The surface this nanobody covers is made of helices, strands and short stretches of loop, with leucines and aromatic rings lying beside charged side chains. It belongs to a nucleotidyltransferase family protein from Mucilaginibacter.

The target sequence is: MVCNKAIFQSSEFINLCKLHKVKELYAFGSVARGTDNEASDIDLIVEIDELNPISKGKLLLSLFNKFEAYFNKKVDLLTVDSVQNPVLEEYIGTSKEIVYARD

The starting nanobody is: QVQLVESGGGLVQAGGSLRLSCAASGRTFSINLMAWFRQAPGKEREFVAAVRVDGSTNYADSVKGRFTISRDNAKNTVFLQMNSLKPEDTAVYYCAARDFFSHRVHTPFMNYWGQGTQVTVSS

Co-folded model of the target and the binder:
């Protein structure tokens, strides 16, 4: 297990989420199951609190780049809306875990 | 809120060429990847090629060197130039797109799909 609770609790990580208006963030895949290793990608699902779709898209892109830098790994950054697709929802399965929530 | 419309399919002789187009309309500013897939009768839909807004591309091994994907970002249009066509390239070709970020290019990781255009390569 490479990604542990501490990497999701650092001040740098929390500040990235706050600056990008993250409401909730989930991990899925090997990180959520605790089976990740040095070669594993970081699989995430995000809800960004922004109603303007252009602004939301800019926040999503910026967050994606910043997360790849923070984790020093390739990141999949999906949105809550995209996982409501039945095919993708089945692919993700039930193994997701909340790793950030705004109070 | 994104619609994809393919064009350019048809019948072509083996060894020939064909150019597919896919136009995206609607809320297209958030699209970061456009791709082509294909589905032959009795087979699963398979990845063909993808292009990102930064111009980086991915190709299935079966089409490398013969197919070229390109994108006109101003028009949100993607093209597939298919050269040296073979009968096994016969399929319905689907345009696909997404508005989230992933390194993955297989079917569950696309959230907009076109209706498809038939490509038939005769021997």
């Amino acid at each position: 297990m490479v990604c542990n609770k501490a990497i999701f609790q650092s001040s740098e990580f929390i500040n990235l989420c706050k600056l990008h208006k993250v409401k909730e963030l989930y991990a899925f895949g090997s990180v959520a199951r605790g089976t990740d290793n040095e070669a594993s990608d970081i699989d995430l699902i995000v809800e960004i609190d922004e109603l303007n779709p252009i602004s939301k898209g800019k926040l999503l892109l910026s967050l994606f780049n910043k997360f790849e830098a923070y984790f020093n790994k390739k990141v999949d950054l999906l949105t809550v809306d995209s996982v409501q697709n039945p095919v993708l929802e089945e692919y993700i399965g039930t193994s997701k875990e909340i790793v950030y929530a705004r109070d | 809120q994104v619609q994809l419309v393919e064009s350019g399919g048809g019948l072509v002789q083996a060894g020939g060429s064909l150019r597919l187009s896919c136009a995206a309309s609607g809320r297209t500013f958030s699209i970061n990847l456009m791709a082509w897939f294909r589905q032959a009768p009795g087979k699963e839909r398979e990845f063909v090629a993808a292009v990102r807004v930064d111009g980086s591309t991915n190709y299935a091994d079966s089409v490398k060197g013969r197919f070229t994907i390109s994108r006109d970002n101003a028009k949100n249009t993607v093209f597939l130039q298919m050269n040296s066509l073979k009968p096994e390239d016969t399929a319905v070709y689907y345009c696909a797109a997404r508005d989230f970020f992933s390194h993955r290019v297989h079917t569950p990781f696309m959230n907009y799909w076109g209706q498809g255009t038939q490509v038939t390569v005769s021997s």

Every structure here, and the effect of every swap, is computed rather than measured. Residues are numbered sequentially along each chain, not by an antibody scheme. All swaps are in the binder, and each variant is compared with the parent, the best design so far, which it replaces only if it is predicted to do better.

Problem: Could you tell me whether R104S, in CDR3, improves the predicted affinity for the target?

Solution: No, predicted affinity is about steady. The binder's Arg104 forms salt bridges with the target's Asp43 and Asp76 and a hydrogen bond to its Tyr91, whereas serine only grazes Asp76. A positive charge suits this acidic spot, so the contacts do not explain why losing it costs so little.

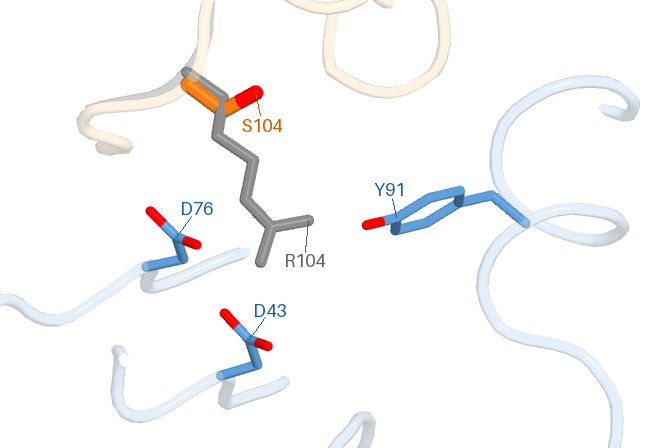
R104S beside the target's Asp43, Asp76 and Tyr91, with the old side chain gray, the new one orange and target residues blue. Each close-up shows one of several predicted models, with close polar atoms joined by dashes; the discussion ignores those that don't recur across predictions.

Problem: If the CDR3 variant P108Q were made, would it be expected to lose grip on the target?

Solution: No, its predicted grip stays much the same. Proline rests against the target's Val87, Leu88 and Tyr91. The more polar glutamine keeps only Tyr91, while the binder's Arg104 settles against the target's Asp76. The other hydrophobic contacts of proline seem dispensable here.

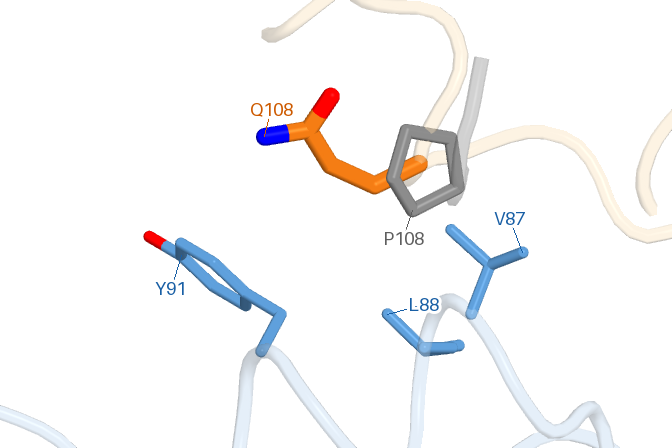
P108Q with the target's Val87, Leu88 and Tyr91.

Problem: Which better describes the modelled S30V variant: a stronger binder than the parent, or a weaker one?

Solution: A stronger one, by prediction, and it becomes the parent. Neither serine nor valine at this CDR1 position keeps hold of the target. However, the neighbouring Phe29, already against the target's Ile54, now also reaches Gly57 and Lys58. Valine may shape the loop so that the ring lies better along that helix.

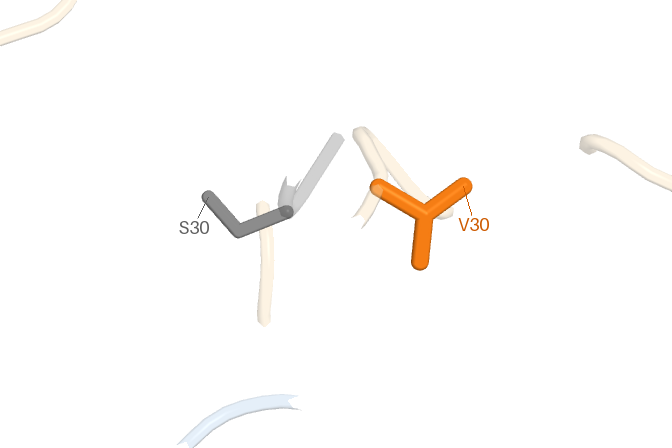
S30V, with no target residue near enough to draw.

Problem: Does D99W, in CDR3, improve the predicted affinity?

Solution: No, predicted affinity drops sharply. The small, charged Asp99 only brushes the target's Leu60, and with tryptophan the binder cannot be placed reliably at all. The bulky ring may crowd the interface or distort the loop, so a light contact need not mean room to grow.

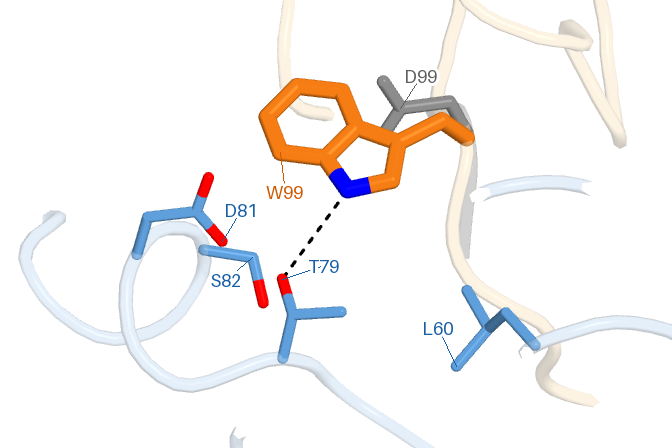
D99W with the target's Leu60, Thr79, Asp81 and Ser82.

Problem: Would the CDR3 variant F100Y be expected to lose grip?

Solution: Yes, its predicted grip loosens. Phenylalanine lies against the target's Leu78 and Ser82, and tyrosine trades Ser82 for Leu88. The binder's His103 gains the target's Phe64 and Glu68, and its Arg104 pairs with Asp41. But His103 loses its backbone hydrogen bond to Asp76, and the binder's Phe29 leaves Gly57 and Lys58. Accommodating a hydroxyl among leucines may pull the binder out of position.

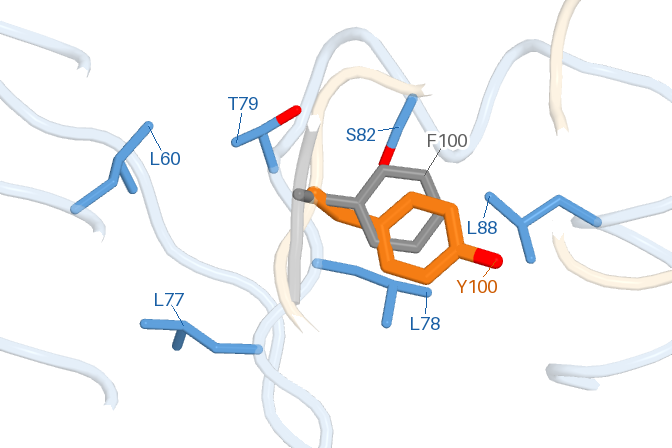
F100Y with target residues including Leu78, Ser82 and Leu88.

Problem: With R27Y in CDR1 and F100N, F101L and F109W in CDR3, is the modelled binder stronger or weaker than the parent?

Solution: Much weaker, by prediction, with no trustworthy model of the complex. In the parent, Arg27 skims the target's Pro53 and Ile54, while the phenylalanines cover a hydrophobic patch: Phe100 on Leu78 and Ser82, Phe101 on Leu60, Leu61 and Phe64, and Phe109 on Leu78, Leu88 and Tyr91. Disturbing all this packing is a plausible cause, but no single swap can be blamed.

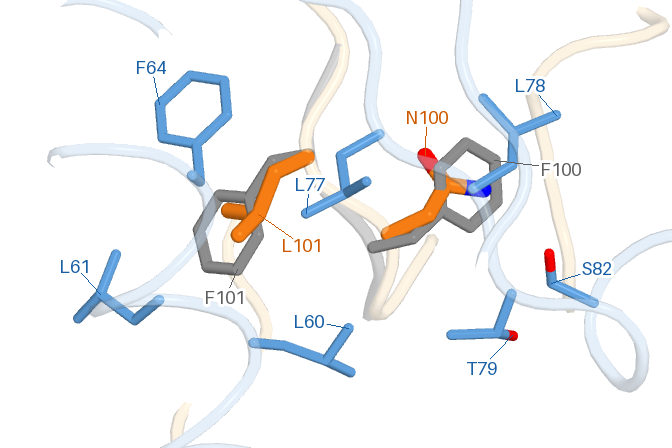
F101L and F100N with target residues including Leu60, Leu61, Phe64 and Leu78.

Problem: Can you say whether F29L, in CDR1, raises the predicted affinity?

Solution: It does not; predicted affinity holds roughly steady. Phenylalanine covers the target's Ile54, Gly57, Lys58 and Leu61, whereas leucine just brushes Pro53. The binder's Asn111 also comes away from the target's Ser82. The contacts give no reason why this parent tolerates such losses.

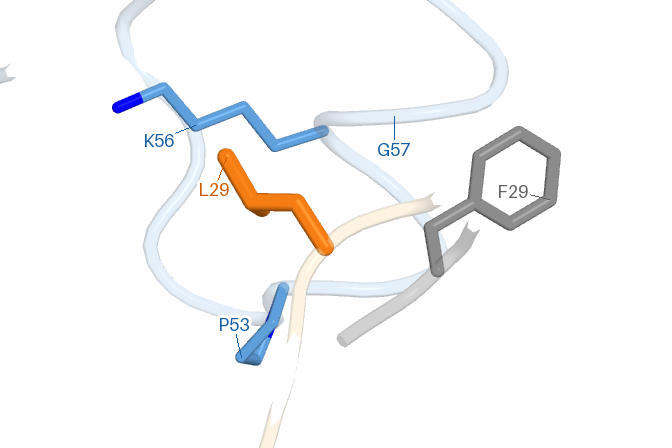
F29L near the target's Pro53, Lys56 and Gly57, with the old binder laid onto the new pose.

Problem: If V53W and D54G in CDR2 were combined with F101Y and F109Y in CDR3, would the predicted grip loosen?

Solution: No, the predicted grip tightens, and all four swaps pass into the new parent. The CDR2 positions make no lasting contact before or after. The binder's Tyr101 keeps the target's Leu60, Leu61 and Phe64, along with backbone hydrogen bonding to Leu77, and its Tyr109 keeps Leu78, Leu88 and Tyr91. Both sites evidently accept a ring bearing a hydroxyl, but these unchanged contacts neither explain the gain nor single out a swap.

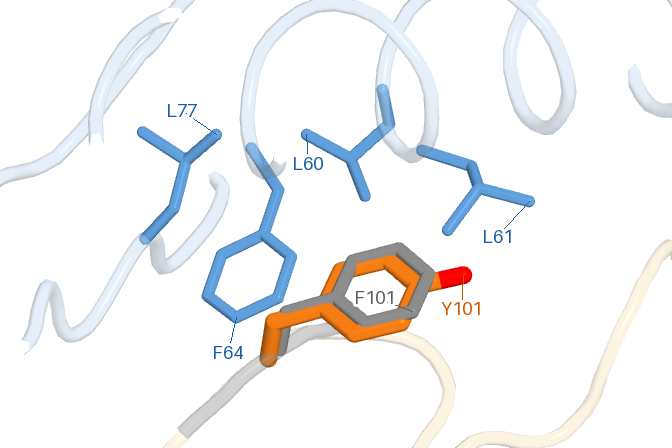
F101Y with the target's Leu60, Leu61, Phe64 and Leu77.

Problem: Is the CDR1 variant N32P predicted to bind more strongly than the parent, or more weakly?

Solution: More strongly, in the prediction, so Pro32 is carried forward. Neither asparagine nor proline engages the target consistently. Elsewhere, the binder's Phe100 gains the target's Leu88, while its Asn111 eases off Ser82. Proline restricts the backbone and may hold the loops in a helpful shape.

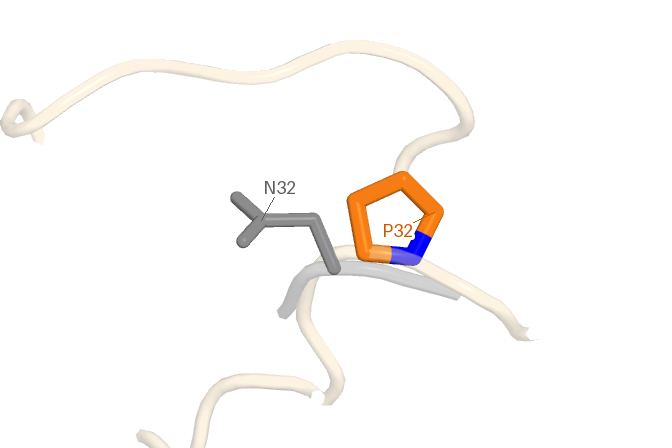
N32P, with no target residue within drawing range.

Problem: Could you tell me whether R104G improves the predicted affinity?

Solution: No, predicted affinity falls steeply. The salt bridges to the target's Asp43 and Asp76 vanish, leaving a faint touch on Asp76. Yet serine gave up the same bridges in the starting design without apparent cost, so charge alone is an incomplete explanation. Glycine may make CDR3 too flexible, or this parent may depend more on the arginine.

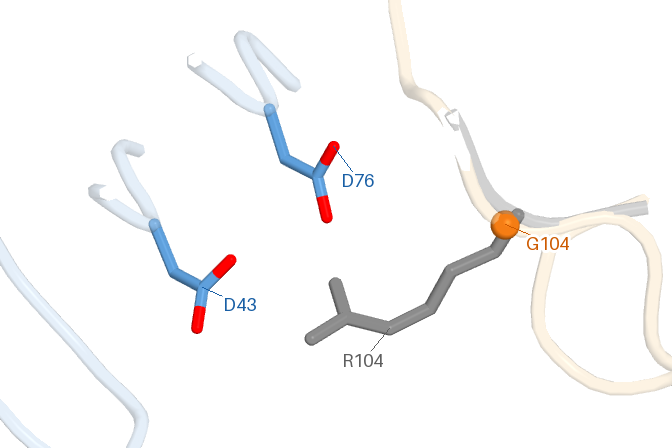
R104G with the target's Asp43 and Asp76.

Problem: Would S102I, in CDR3, be expected to cost the binder its grip?

Solution: Yes, the predicted grip loosens greatly, and the pose becomes uncertain. The binder's Ser102 sits against the target's Asp76 and hydrogen bonds to it. Isoleucine has no hydroxyl to offer and probably forces a branched, greasy group against the carboxylate.

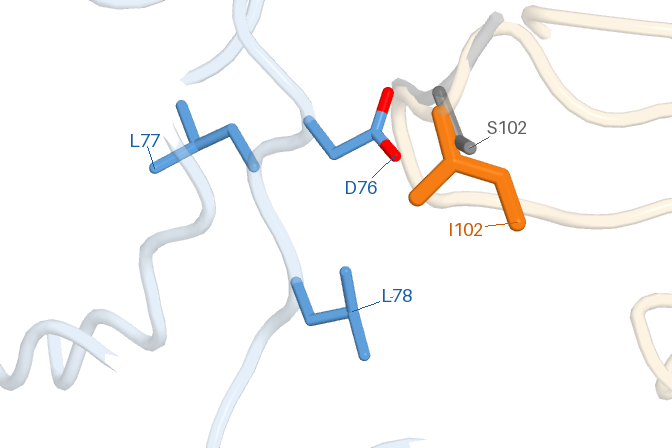
S102I with the target's Asp76, Leu77 and Leu78.

Problem: Which better describes the modelled CDR1 variant T28S, stronger than the parent or weaker?

Solution: Weaker, as modelled. Threonine and serine both just graze the target's Ile54, so the contacts do not account for the drop. Threonine's extra methyl group may help set the shape of the loop.

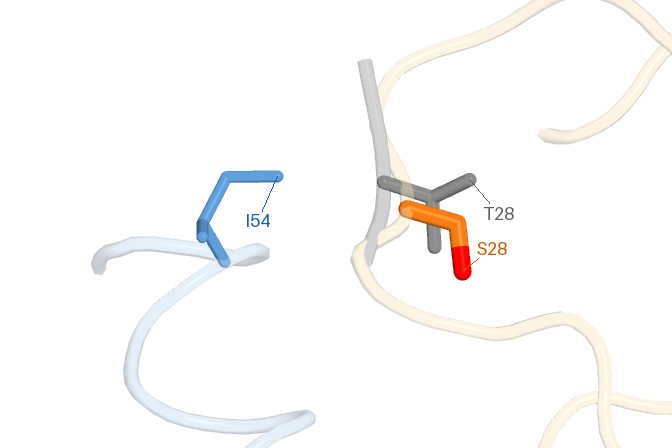
T28S with the target's Ile54.

Problem: Does predicted affinity improve with F100L?

Solution: No, it is predicted to drop a long way, and no dependable pose emerges. The parent's Phe100 spans the target's Leu78, Ser82 and Leu88. Leucine is hydrophobic too, but smaller and not flat. Since tyrosine also fared worse, the site seems to favor the particular shape of an unsubstituted ring.

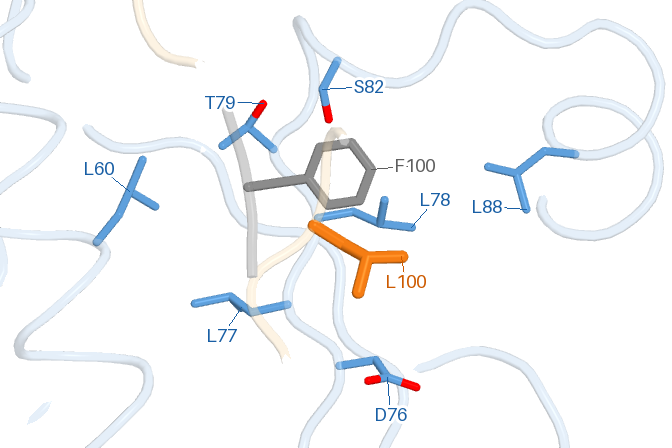
F100L with target residues including Leu78, Ser82 and Leu88.

Problem: If F29L were made in the present parent, would it be expected to lose grip?

Solution: Yes, the predicted grip loosens markedly. Leucine keeps none of the ring's contacts with the target's Ile54, Gly57, Lys58 and Leu61, and the binder's Arg27 slips off Pro53. The same swap was neutral before the CDR2 swaps, the tyrosines and Pro32 arrived. Perhaps the design has come to rely on this ring, which would make tolerance a property of the parent as well as the position.

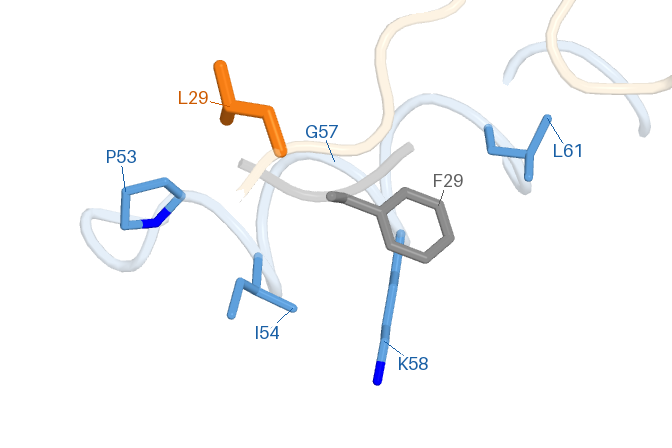
F29L with the target's Pro53, Ile54, Gly57, Lys58 and Leu61.

Problem: Would you expect Y101P to give a stronger binder than the parent, or a weaker one?

Solution: A far weaker one is predicted. Like tyrosine, proline contacts the target's Leu60, Leu61 and Phe64 and keeps a backbone hydrogen bond with Leu77, against which it now also rests. But CDR1 shifts: Val30 meets the target's Gly57 and Leu61, and Pro32 meets Leu61, while Arg27 leaves Pro53 and Phe29 leaves Gly57 and Lys58. The small side chain probably fills the site poorly, letting the binder settle differently.

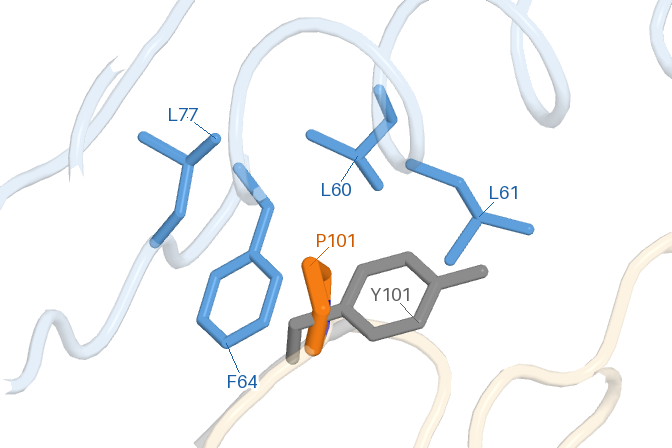
Y101P with the target's Leu60, Leu61, Phe64 and Leu77.

Problem: Can you say whether Y101T improves the predicted affinity?

Solution: No, predicted affinity falls heavily. Threonine retains the target's Phe64 and the backbone pairing with Leu77, even adding a side-chain hydrogen bond to that backbone, but it loses Leu60 and Leu61. Again the binder's Val30 and Pro32 move onto the helix as Phe29 leaves Gly57 and Lys58. An extra hydrogen bond apparently cannot replace a large aromatic surface.

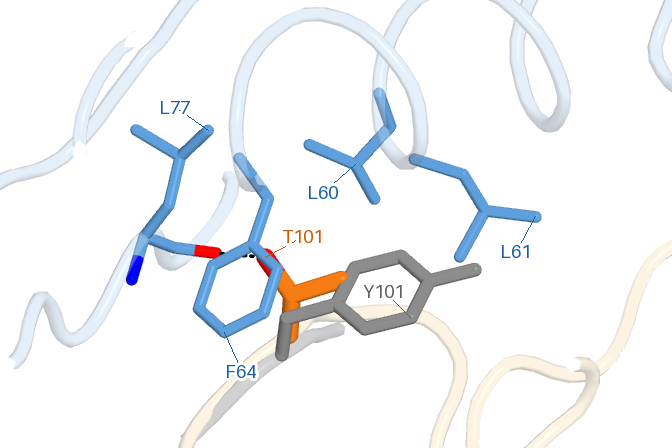
Y101T with the target's Leu60, Leu61, Phe64 and Leu77.

Problem: Would the F29I variant be expected to lose grip on the target?

Solution: Yes, its predicted grip is far looser. Isoleucine holds the target's Ile54 but gives up Gly57, Lys58 and Leu61, and the binder's Arg27 again loses Pro53. A flat ring can lie close over a helix at a glycine, which neither branched replacement seems able to do in this parent.

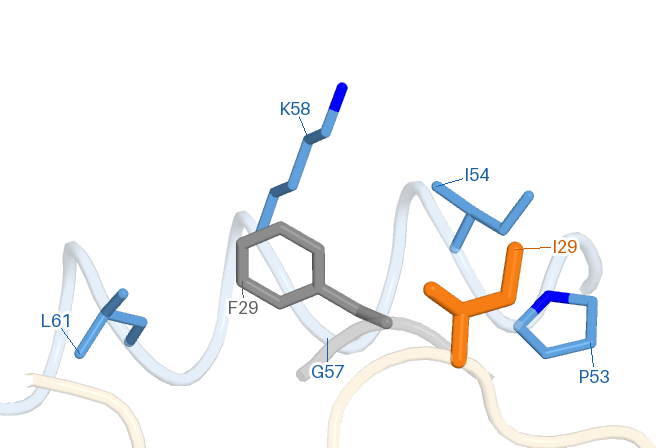
F29I with the target's Pro53, Ile54, Gly57, Lys58 and Leu61.

Problem: With D99Y, P108T, Y109L and N111D together in CDR3, is the modelled binder stronger or weaker?

Solution: Much weaker, by prediction, and its placement is unreliable. In the parent, Asp99 skims the target's Leu60 and Ser82, and Asn111 skims Ser82 and Asn85. The binder's Pro108 leans on Tyr91, and its Tyr109 covers Leu78, Leu88 and Tyr91. Bulk at position 99, which fared badly with tryptophan, and loss of the ring at 109 are both suspects, but neither is isolated here.

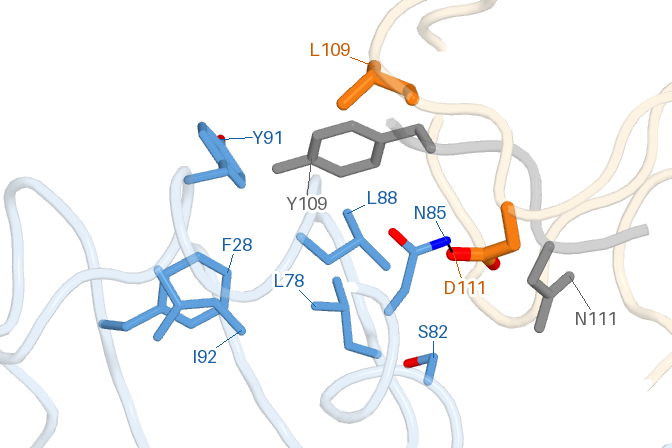
Y109L and N111D with target residues including Leu78, Ser82, Asn85, Leu88 and Tyr91.

The best design overall carries S30V, N32P, V53W, D54G, F101Y and F109Y. It is predicted to bind far better than the start, with a confidently modelled interface.

Its sequence is: QVQLVESGGGLVQAGGSLRLSCAASGRTFVIPLMAWFRQAPGKEREFVAAVRWGGSTNYADSVKGRFTISRDNAKNTVFLQMNSLKPEDTAVYYCAARDFYSHRVHTPYMNYWGQGTQVTVSS

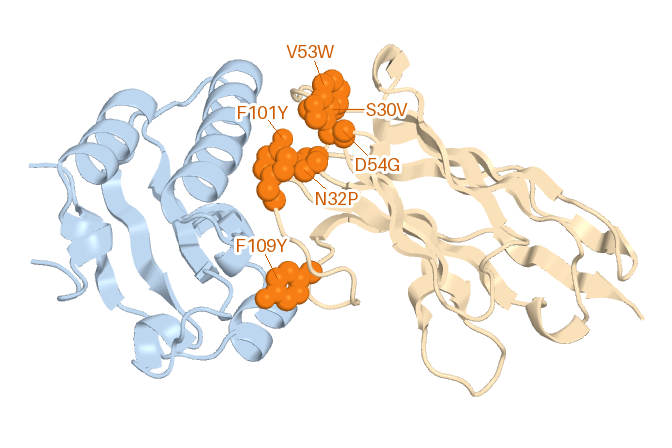
The final complex, with the target pale blue, the binder pale orange and side chains that differ from the start as orange spheres.

What, then, does this target want? The predictions favor aromatic rings across its hydrophobic surface. The binder's Phe100 covers the target's Leu78, Ser82 and Leu88, its Tyr101 covers Leu60, Leu61 and Phe64 while pairing with the Leu77 backbone, and its Tyr109 covers Leu78, Leu88 and Tyr91. In CDR1, Phe29 lies along the target helix from Ile54 to Leu61.

At the charged edge they favor polar partners: a small hydroxyl at binder position 102 for the target's Asp76, with His103 bonding to Glu68 and Asp76. Arg104 pairs with Asp43 and Asp76, although serine served in the starting design. The binder's His106 and Pro108 round out the interface at the target's Tyr91. With little or no direct contact, Thr28, Val30 and Pro32 are also favored, perhaps for shaping CDR1.

The predictions argue against tryptophan at binder position 99, tyrosine or leucine at 100, small side chains at 101, a greasy branch at 102, glycine at 104 and, in the improved design, leucine or isoleucine at 29.